Researcher: The target is a DNA-binding response regulator from Gammaproteobacteria, possibly just one domain of it: MTSAVAAPRILVVDDHRKIRDPLAVYLRRHEFEVRTAEDAAGMWQLLRQQAFDVIVLDVMLPDGDGFELCSRLHRREKIPVILLTARDTCADRVRGLDIGADDYVTKPFEPRELVGYVGAALA

The starting antibody Fv, with heavy (HC) and light (LC) chains each numbered sequentially, is: VH: QVQLQQSGPEVVKPGASVKMSCKASGYTFADYYLHWVRQKPGQGLDWIGYIYAAIGKIDYDEKFKGKATLTSDTSTSTAYMELSSLRSEDTAVYYCARTGDISTDNFAFVYWGQGTLVTVSS VL: DIVMTQSPDSLAVSLGERVTMNCKSSQSVLYRSSKLNLLAWYQQKPGQSPKLLIYWASTRQSGVPDRFSGSGSGTDFTLTISSVQAEDVAVYYCQQSLGRDTFGGGTKLEIK

Structure prediction before any mutation:
């Protein structure tokens, strides 16, 4: 047994502070290392600075479309991507665009559910 | 059950400071935004600011910057607001309120304290 | 800051009447990521703390009677009381929470 097992590294990208900050706190309490970005530019900057094991990505960002970003991430990186999307967003758009998302979670959601999706993505 | 219990009324002179409390129970204090709202006699509701204790984040409406100071003590599940340089127009009821939780995207103020009356009289 | 404007300032109605009051925001309060309007309605009876009635513009808080309903989207919102009862005498406030929280000026409801 080793106490040095590295925590999975999660990047949360969401432009709304009332969602982004509490979600990061919740994930950290479930033994994840979490970094946050409020826009696509911040996301790319962090990806250049360090490695991540899962990206949680809001579809609606001020400087980018999360569906397009997910597609770009799929082509460049092998990092699993979980999309956060509105309930009435067409799920067929995700599948039809071959975006490469590992899953998507509709808002509003339970934070405990997201922990499950992250865990599945890490497997 | 979520409860917010506020400190008792205060009568103070102009120029003084007052520090009031809002003790939370029934939930994990640090995990939720706690807001403060002013209501002058016969008037509407004015948002003052919030504290999010989990990461020490605080925000104020511009007109309360320099007037109000928000703090908290997570070990006692208590939020505090200090009002400085009190004037007669600061006479009001001051409420604390908690939002719903992230799982519902409910940022409305679901739980309210009973209010603390501050009276500034010469 | 997003400015919230309520109308009318006050109204007086007879018991059982339908009441409608309005709230306008200076900009959209739609949270695009969830497609939810972050608009709430509160009731404040004399001498009491405000009580949440409606959130997400149209969702009734638990324990709130069916006669209360909210509608609208974007910048224009309405609270309706389908059949006013004596206990509905209060001031009603709208609030947006997309940005820094702001309240409307209130609508006072009285019984003739």
């Amino acid at each position: 047994m080793t106490s040095a097992v590295a925590a999975p590294r999660i990047l949360v990208v969401d432009d709304h502070r009332k969602i982004r900050d509490p979600l990061a706190v919740y994930l950290r309490r479930h033994e994840f290392e979490v970094r946050t970005a409020e826009d696509a530019a911040g996301m790319w900057q962090l990806l250049r600075q360090q490695a991540f094991d899962v990206i949680v990505l809001d579809v609606m960002l001020p400087d980018g479309d999360g569906f397009e970003l997910c597609s770009r991430l799929h082509r460049r990186e092998k990092i699993p991507v979980i999309l956060l999307t509105a309930r009435d967003t067409c799920a067929d758009r995700v599948r039809g665009l071959d975006i490469g998302a590992d899953d998507y979670v509709t808002k509003p959601f339970e934070p405990r559910e997201l922990v499950g999706y992250v865990g599945a993505a890490l497997a | 059950q979520v409860q917010l219990q506020q400190s008792g009324p205060e009568v103070v002179k102009p120029g003084a400071s007052v520090k009031m409390s809002c003790k939370a129970s029934g939930y994990t204090f640090a995990d939720y935004y706690l807001h403060w709202v002013r209501q002058k006699p016969g008037q509407g509701l004015d948002w003052i600011g919030y504290i999010y204790a989990a990461i020490g984040k605080i925000d104020y409406d511009e007109k309360f910057k320099g007037k109000a100071t928000l703090t908290s003590d997570t070990s006692t599940s208590t939020a505090y607001m200090e009002l400085s340089s009190l004037r007669s127009e600061d006479t009001a009821v001051y409420y604390c309120a908690r939002t719903g939780d992230i799982s519902t995207d409910n940022f409305a103020f679901v739980y309210w304290g009973q209010g603390t009356l501050v009276t500034v009289s010469s | 800051d997003i400015v919230m404007t309520q109308s009318p300032d006050s109204l007086a109605v007879s018991l059982g009447e339908r009441v409608t009051m309005n709230c306008k925001s200076s900009q959209s309060v739609l949270y695009r990521s969830s497609k939810l309007n972050l608009l709430a309605w509160y009731q404040q009876k004399p001498g009491q703390s405000p009580k949440l009635l409606i959130y997400w513009a149209s969702t009734r808080q638990s324990g709130v009677p069916d006669r209360f309903s909210g509608s609208g989207s974007g910048t224009d919102f309405t609270l309706t009381i389908s059949s006013v009862q004596a206990e509905d005498v209060a001031v009603y406030y709208c609030q947006q929470s997309l940005g820094r929280d702001t309240f409307g000026g209130g609508t006072k409801l009285e019984i003739k």

Modeller: Every structure and outcome here is a computed prediction, with no binding measurements behind it.

Researcher: If the variant with HC K57->G and LC S34->D were made, would it lose grip on the target?

Modeller: Yes, its predicted grip loosens sharply. HC K57, in CDR-H2, forms a salt bridge with target D21, while LC S34, in CDR-L1, rests against target K107. The variant has no reliable pose. Glycine cannot keep that bridge, but the blame could lie with either edit.

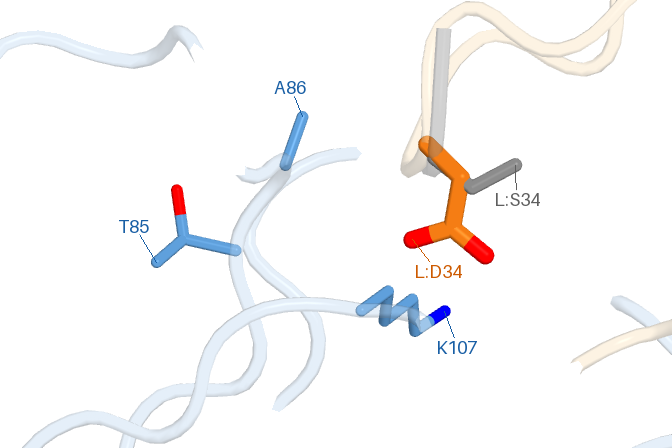
LC S34->D overlaid on the starting pose near target T85, A86 and K107, with the old side chain gray, the new one orange and target residues blue. Here and below, any dashes link polar atoms that lie close in one sampled model; only those that persist from model to model count as bonds in the text.

Researcher: Is binding preserved with HC Y52->G?

Modeller: No, predicted binding is reduced. This CDR-H2 ring lies against D21 and P22 on a target helix, and with glycine the placement becomes uncertain. Aromatic rings pack well on proline, so the missing surface probably matters.

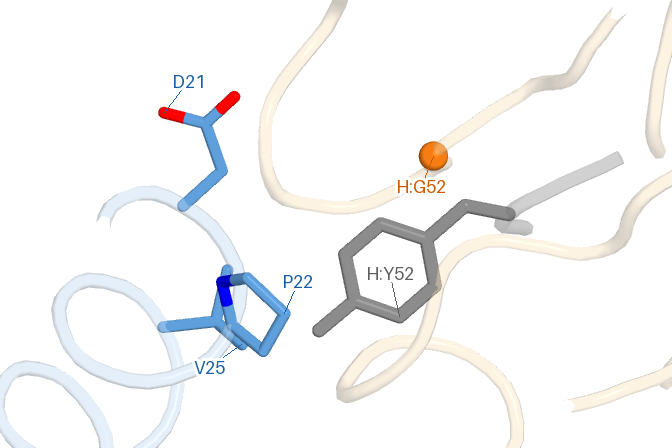
HC Y52->G beside target D21, P22 and V25.

Researcher: Would you expect HC Y52->T to loosen the binder's hold?

Modeller: Yes, I'd expect it to loosen greatly. Again no dependable pose emerges. Threonine keeps a hydroxyl but is presumably too short to cover target D21 and P22. The contacts don't explain why it fares worse than glycine.

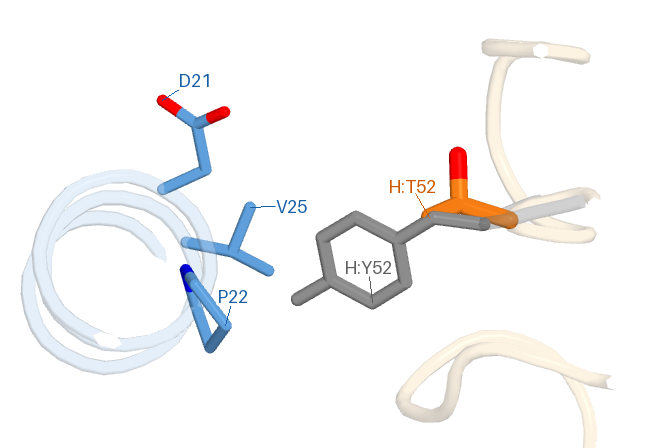
HC Y52->T superimposed on the starting pose, with target D21, P22 and V25.

Researcher: With HC I102->W, would you call the result a stronger or weaker binder?

Modeller: Neither; it is predicted to be comparable, so the starting design remains the incumbent. At this CDR-H3 position isoleucine touches target P111, while tryptophan also reaches P22, L23, Y26 and F109. HC S103 gains hydrogen bonds to the backbone of target F109, and LC Y31 loses contact with target I19. The hydrophobic patch seems to accept bulk without rewarding it.

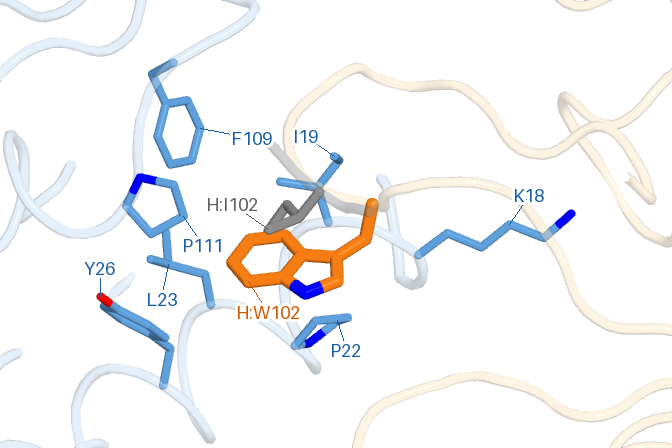
HC I102->W among target P22, L23, Y26, F109 and P111.

Researcher: Up, down or flat: binding after HC D105->S with LC L98->I?

Modeller: Down, in the prediction. HC D105, in CDR-H3, sits against target P108, and the backbone of LC L98, in CDR-L3, hydrogen-bonds to target H16. The new contacts cannot be read with confidence. Serine offers less surface, and isoleucine's branching might disturb the loop, but the effects can't be separated.

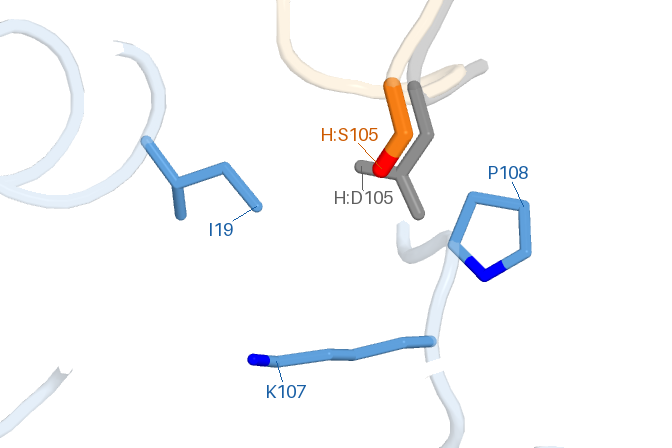
HC D105->S near target I19, K107 and P108.

Researcher: Would HC I55->K together with HC F107->Q cost the binder its grip?

Modeller: Yes, the modelled grip is far looser. HC I55, in CDR-H2, leans on target D21, and HC F107, in CDR-H3, covers target H16, K18 and I19. With both turned polar, the binder has no convincing placement. Losing nonpolar packing at either site could be responsible.

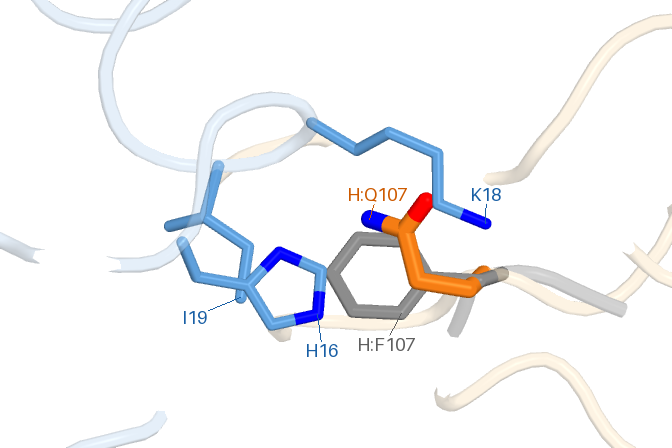
HC F107->Q next to target H16, K18 and I19.

Researcher: Does binding survive LC L38->I plus LC S97->R?

Modeller: No, it is predicted to fall steeply, leaving no trustworthy pose. LC L38, in CDR-L1, has no lasting target contact, whereas LC S97, in CDR-L3, hydrogen-bonds through its backbone to target K18. Arginine could crowd or repel that lysine, though an indirect effect of the isoleucine is also possible.

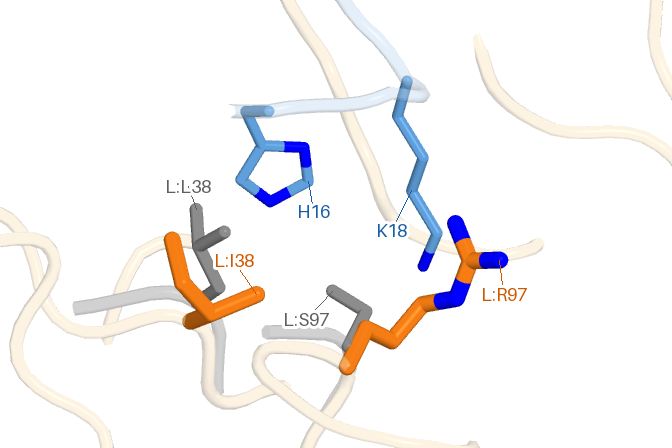
LC S97->R and LC L38->I laid onto the starting pose, with target H16 and K18.

Researcher: Would you expect HC I102->L to loosen the hold?

Modeller: No, I'd expect it to tighten, and this variant becomes the incumbent. Leucine keeps the contact with target P111 and adds Y26. It has isoleucine's size but branches farther from the backbone. Since tryptophan touched more residues to no benefit, fit probably counts for more than reach here.

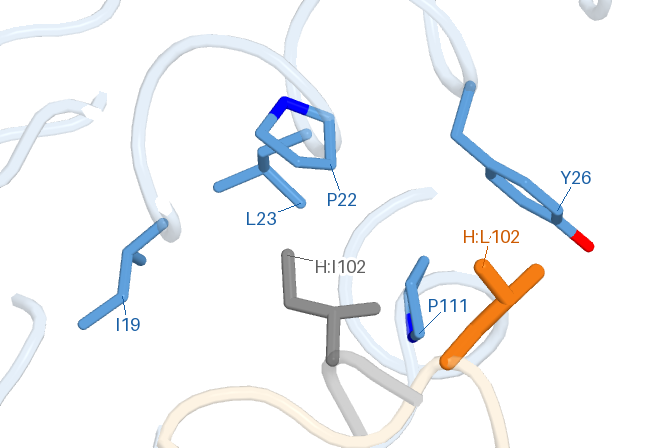
HC I102->L amid target I19, P22, L23, Y26 and P111.

Researcher: Does LC S97->W make a stronger or weaker binder?

Modeller: Much weaker, by prediction. Serine's backbone bond to target K18 gives way to an unresolved pose. Both variants with a large residue here fare badly, and this one has no second edit, which suggests there is little room.

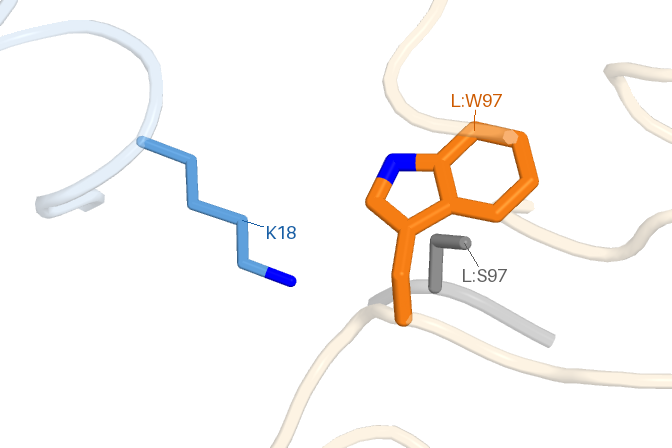
LC S97->W beside target K18.

Researcher: Up, down or flat after HC T104->W with LC Y31->F?

Modeller: Computed binding goes far down. In the incumbent, HC T104 in CDR-H3 nestles against target I19 and F109, hydrogen-bonding to the latter's backbone. LC Y31, in CDR-L1, hydrogen-bonds to target D14, D15 and K107 and rests on H16 and I19. The variant cannot be placed reliably. Tryptophan may overfill a snug site, and phenylalanine lacks the hydroxyl, so either could contribute.

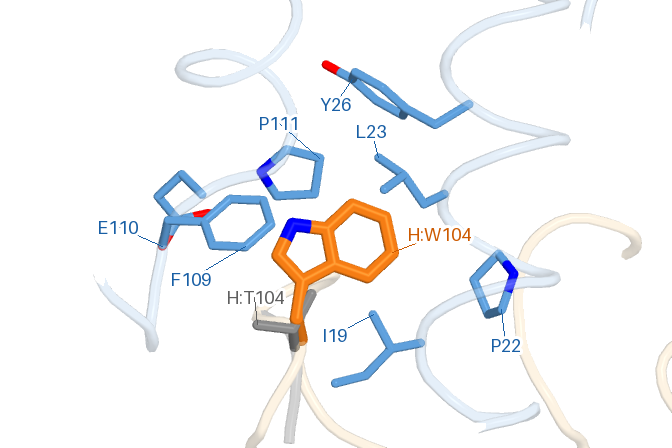
HC T104->W near target I19, F109, E110 and P111.

Researcher: Would a variant with HC T99->D and LC Y31->M lose grip?

Modeller: No, its predicted grip tightens, making it the new incumbent. HC T99, in CDR-H3, makes no steady contact, but aspartate forms a salt bridge with target K18. LC M31 gives up tyrosine's hydrogen bonds while still covering target H16 and I19. Elsewhere, HC Y33 gains a hydrogen bond to target D21, while target R17 loses a hydrogen bond from HC Y50 and a salt bridge from HC D59. The bridge to K18 is a plausible source of the gain, though neither edit is isolated. Evidently the tyrosine's hydroxyl is dispensable in this combination.

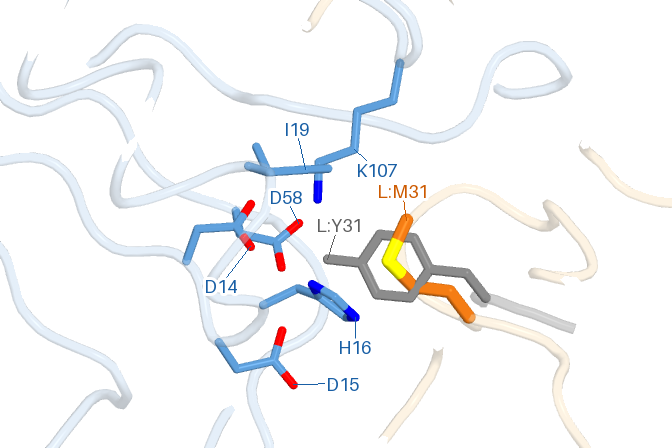
LC Y31->M with target D14, D15, H16, I19 and K107.

Researcher: Is binding preserved with HC H35->A and HC F107->N?

Modeller: No, the prediction has it reduced. HC H35, in CDR-H1, only grazes target K18, and alanine loses even that. Asparagine at HC 107 merely brushes K18, where phenylalanine covered target H16, K18 and I19. Hydrogen bonds from HC S103 to target E110 and LC S97 to target H16 also go. Both variants lacking this ring decline, which points to its importance, though each has a second edit.

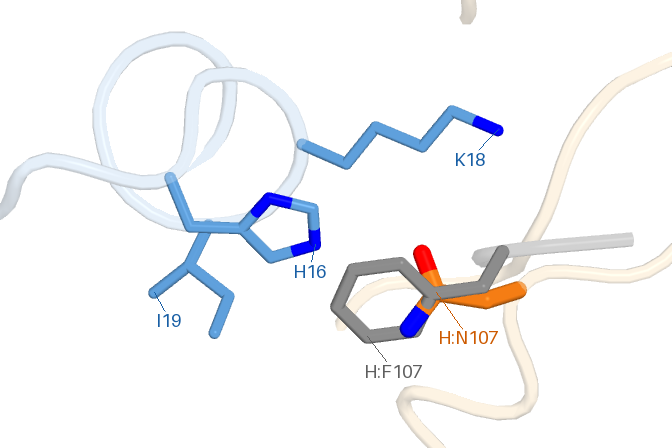
HC F107->N facing target H16, K18 and I19.

Researcher: Would you expect HC Y52->F with HC I55->L to loosen the hold?

Modeller: No, the modelled hold tightens, and both edits join the incumbent. Phenylalanine keeps tyrosine's contacts with target D21, P22 and V25, while leucine adds V25 to isoleucine's contact with D21. HC Y33 and HC K57 now pack against D21 too, although Y33 loses target P22 and a bond to the backbone of R17. Alongside the glycine and threonine results, this suggests that HC 52 needs the ring more than the hydroxyl. The credit belongs to the pair.

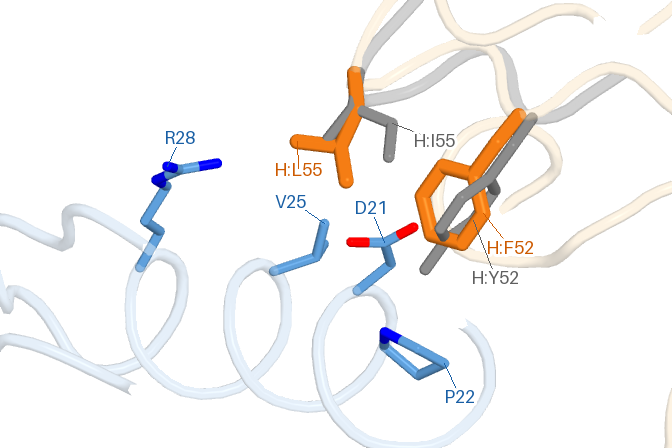
HC Y52->F and HC I55->L along target D21, P22, V25 and R28.

Researcher: Stronger or weaker with HC D99->S and LC S33->Y?

Modeller: Far weaker, as predicted by the model. Serine at HC 99 gives up the salt bridge to target K18. LC S33, in CDR-L1, trades its hydrogen bond to target K107 for tyrosine packing on target M60. HC N106 also loses its bond to the backbone of K18, and HC S103 its bond to target E110. The added packing apparently cannot replace these polar links, though each edit's share is unknown.

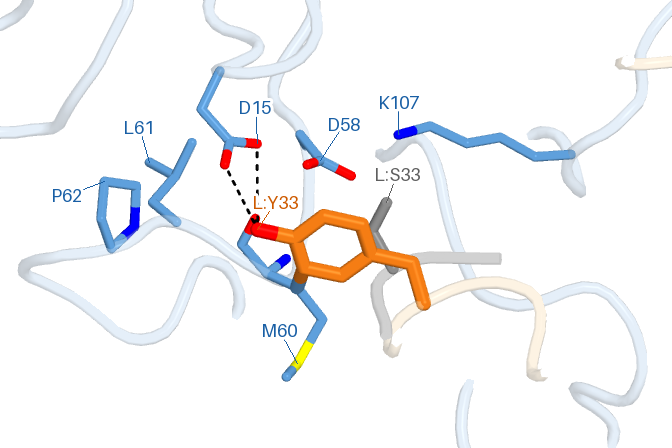
LC S33->Y near target D58, M60 and K107.

Researcher: Up, down or flat after HC L102->P?

Modeller: Sharply down, computationally. Leucine by now lies against target L23, F109 and P111, whereas proline touches only P22. It probably falls short of the hydrophobic patch, and may also constrain CDR-H3.

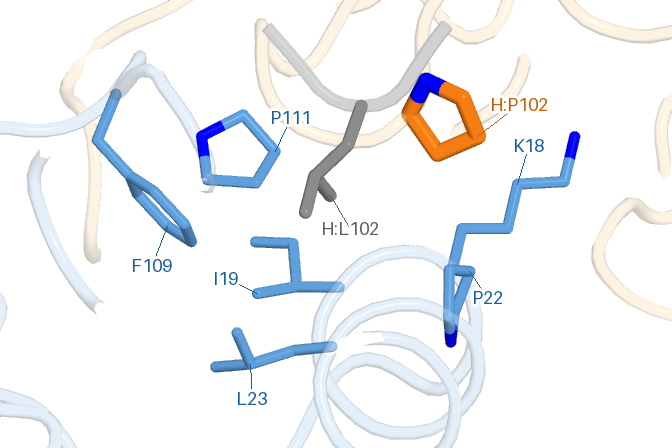
HC L102->P with target P22, L23, F109 and P111.

Researcher: Which design is best overall?

Modeller: The incumbent, carrying HC Y52->F, I55->L, T99->D and I102->L, plus LC Y31->M. It has a confident interface and is predicted to bind far better than the start: VH: QVQLQQSGPEVVKPGASVKMSCKASGYTFADYYLHWVRQKPGQGLDWIGYIFAALGKIDYDEKFKGKATLTSDTSTSTAYMELSSLRSEDTAVYYCARDGDLSTDNFAFVYWGQGTLVTVSS VL: DIVMTQSPDSLAVSLGERVTMNCKSSQSVLMRSSKLNLLAWYQQKPGQSPKLLIYWASTRQSGVPDRFSGSGSGTDFTLTISSVQAEDVAVYYCQQSLGRDTFGGGTKLEIK

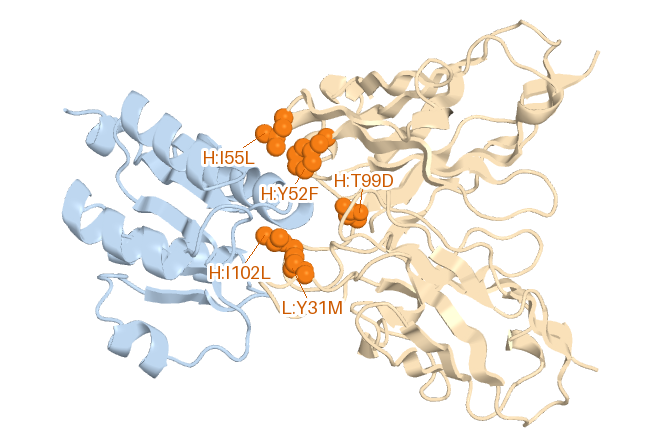
The whole final complex, with the target pale blue, the binder pale orange and side chains that differ from the start as orange spheres.

Researcher: What does this target want from a binder?

Modeller: The predictions favor close-fitting nonpolar side chains backed by complementary charges. The clearest case is leucine at HC 102, against target L23, F109 and P111. They also favor an aromatic ring at HC 52 over target D21, P22 and V25, with leucine beside it at HC 55. Target H16 and I19 are covered by phenylalanine at HC 107 and methionine at LC 31.

Around that packing, the favored design pairs target K18 with aspartates at HC 99 and LC 101. It also bridges target D21 to HC K57, R29 to HC D31 and D88 to LC K35, though no single edit tests these pairings. Serine at LC 33 bonds to target K107, and the CDR-L3 backbone holds target H16 and R17.

The predictions argue against bulk at LC 97, glycine or threonine at HC 52, and proline at HC 102. Less certainly, since those edits come in pairs, they discourage polar replacements at HC 107, large rings at HC 104 or LC 33, and removing the charge at HC 57 or HC 99.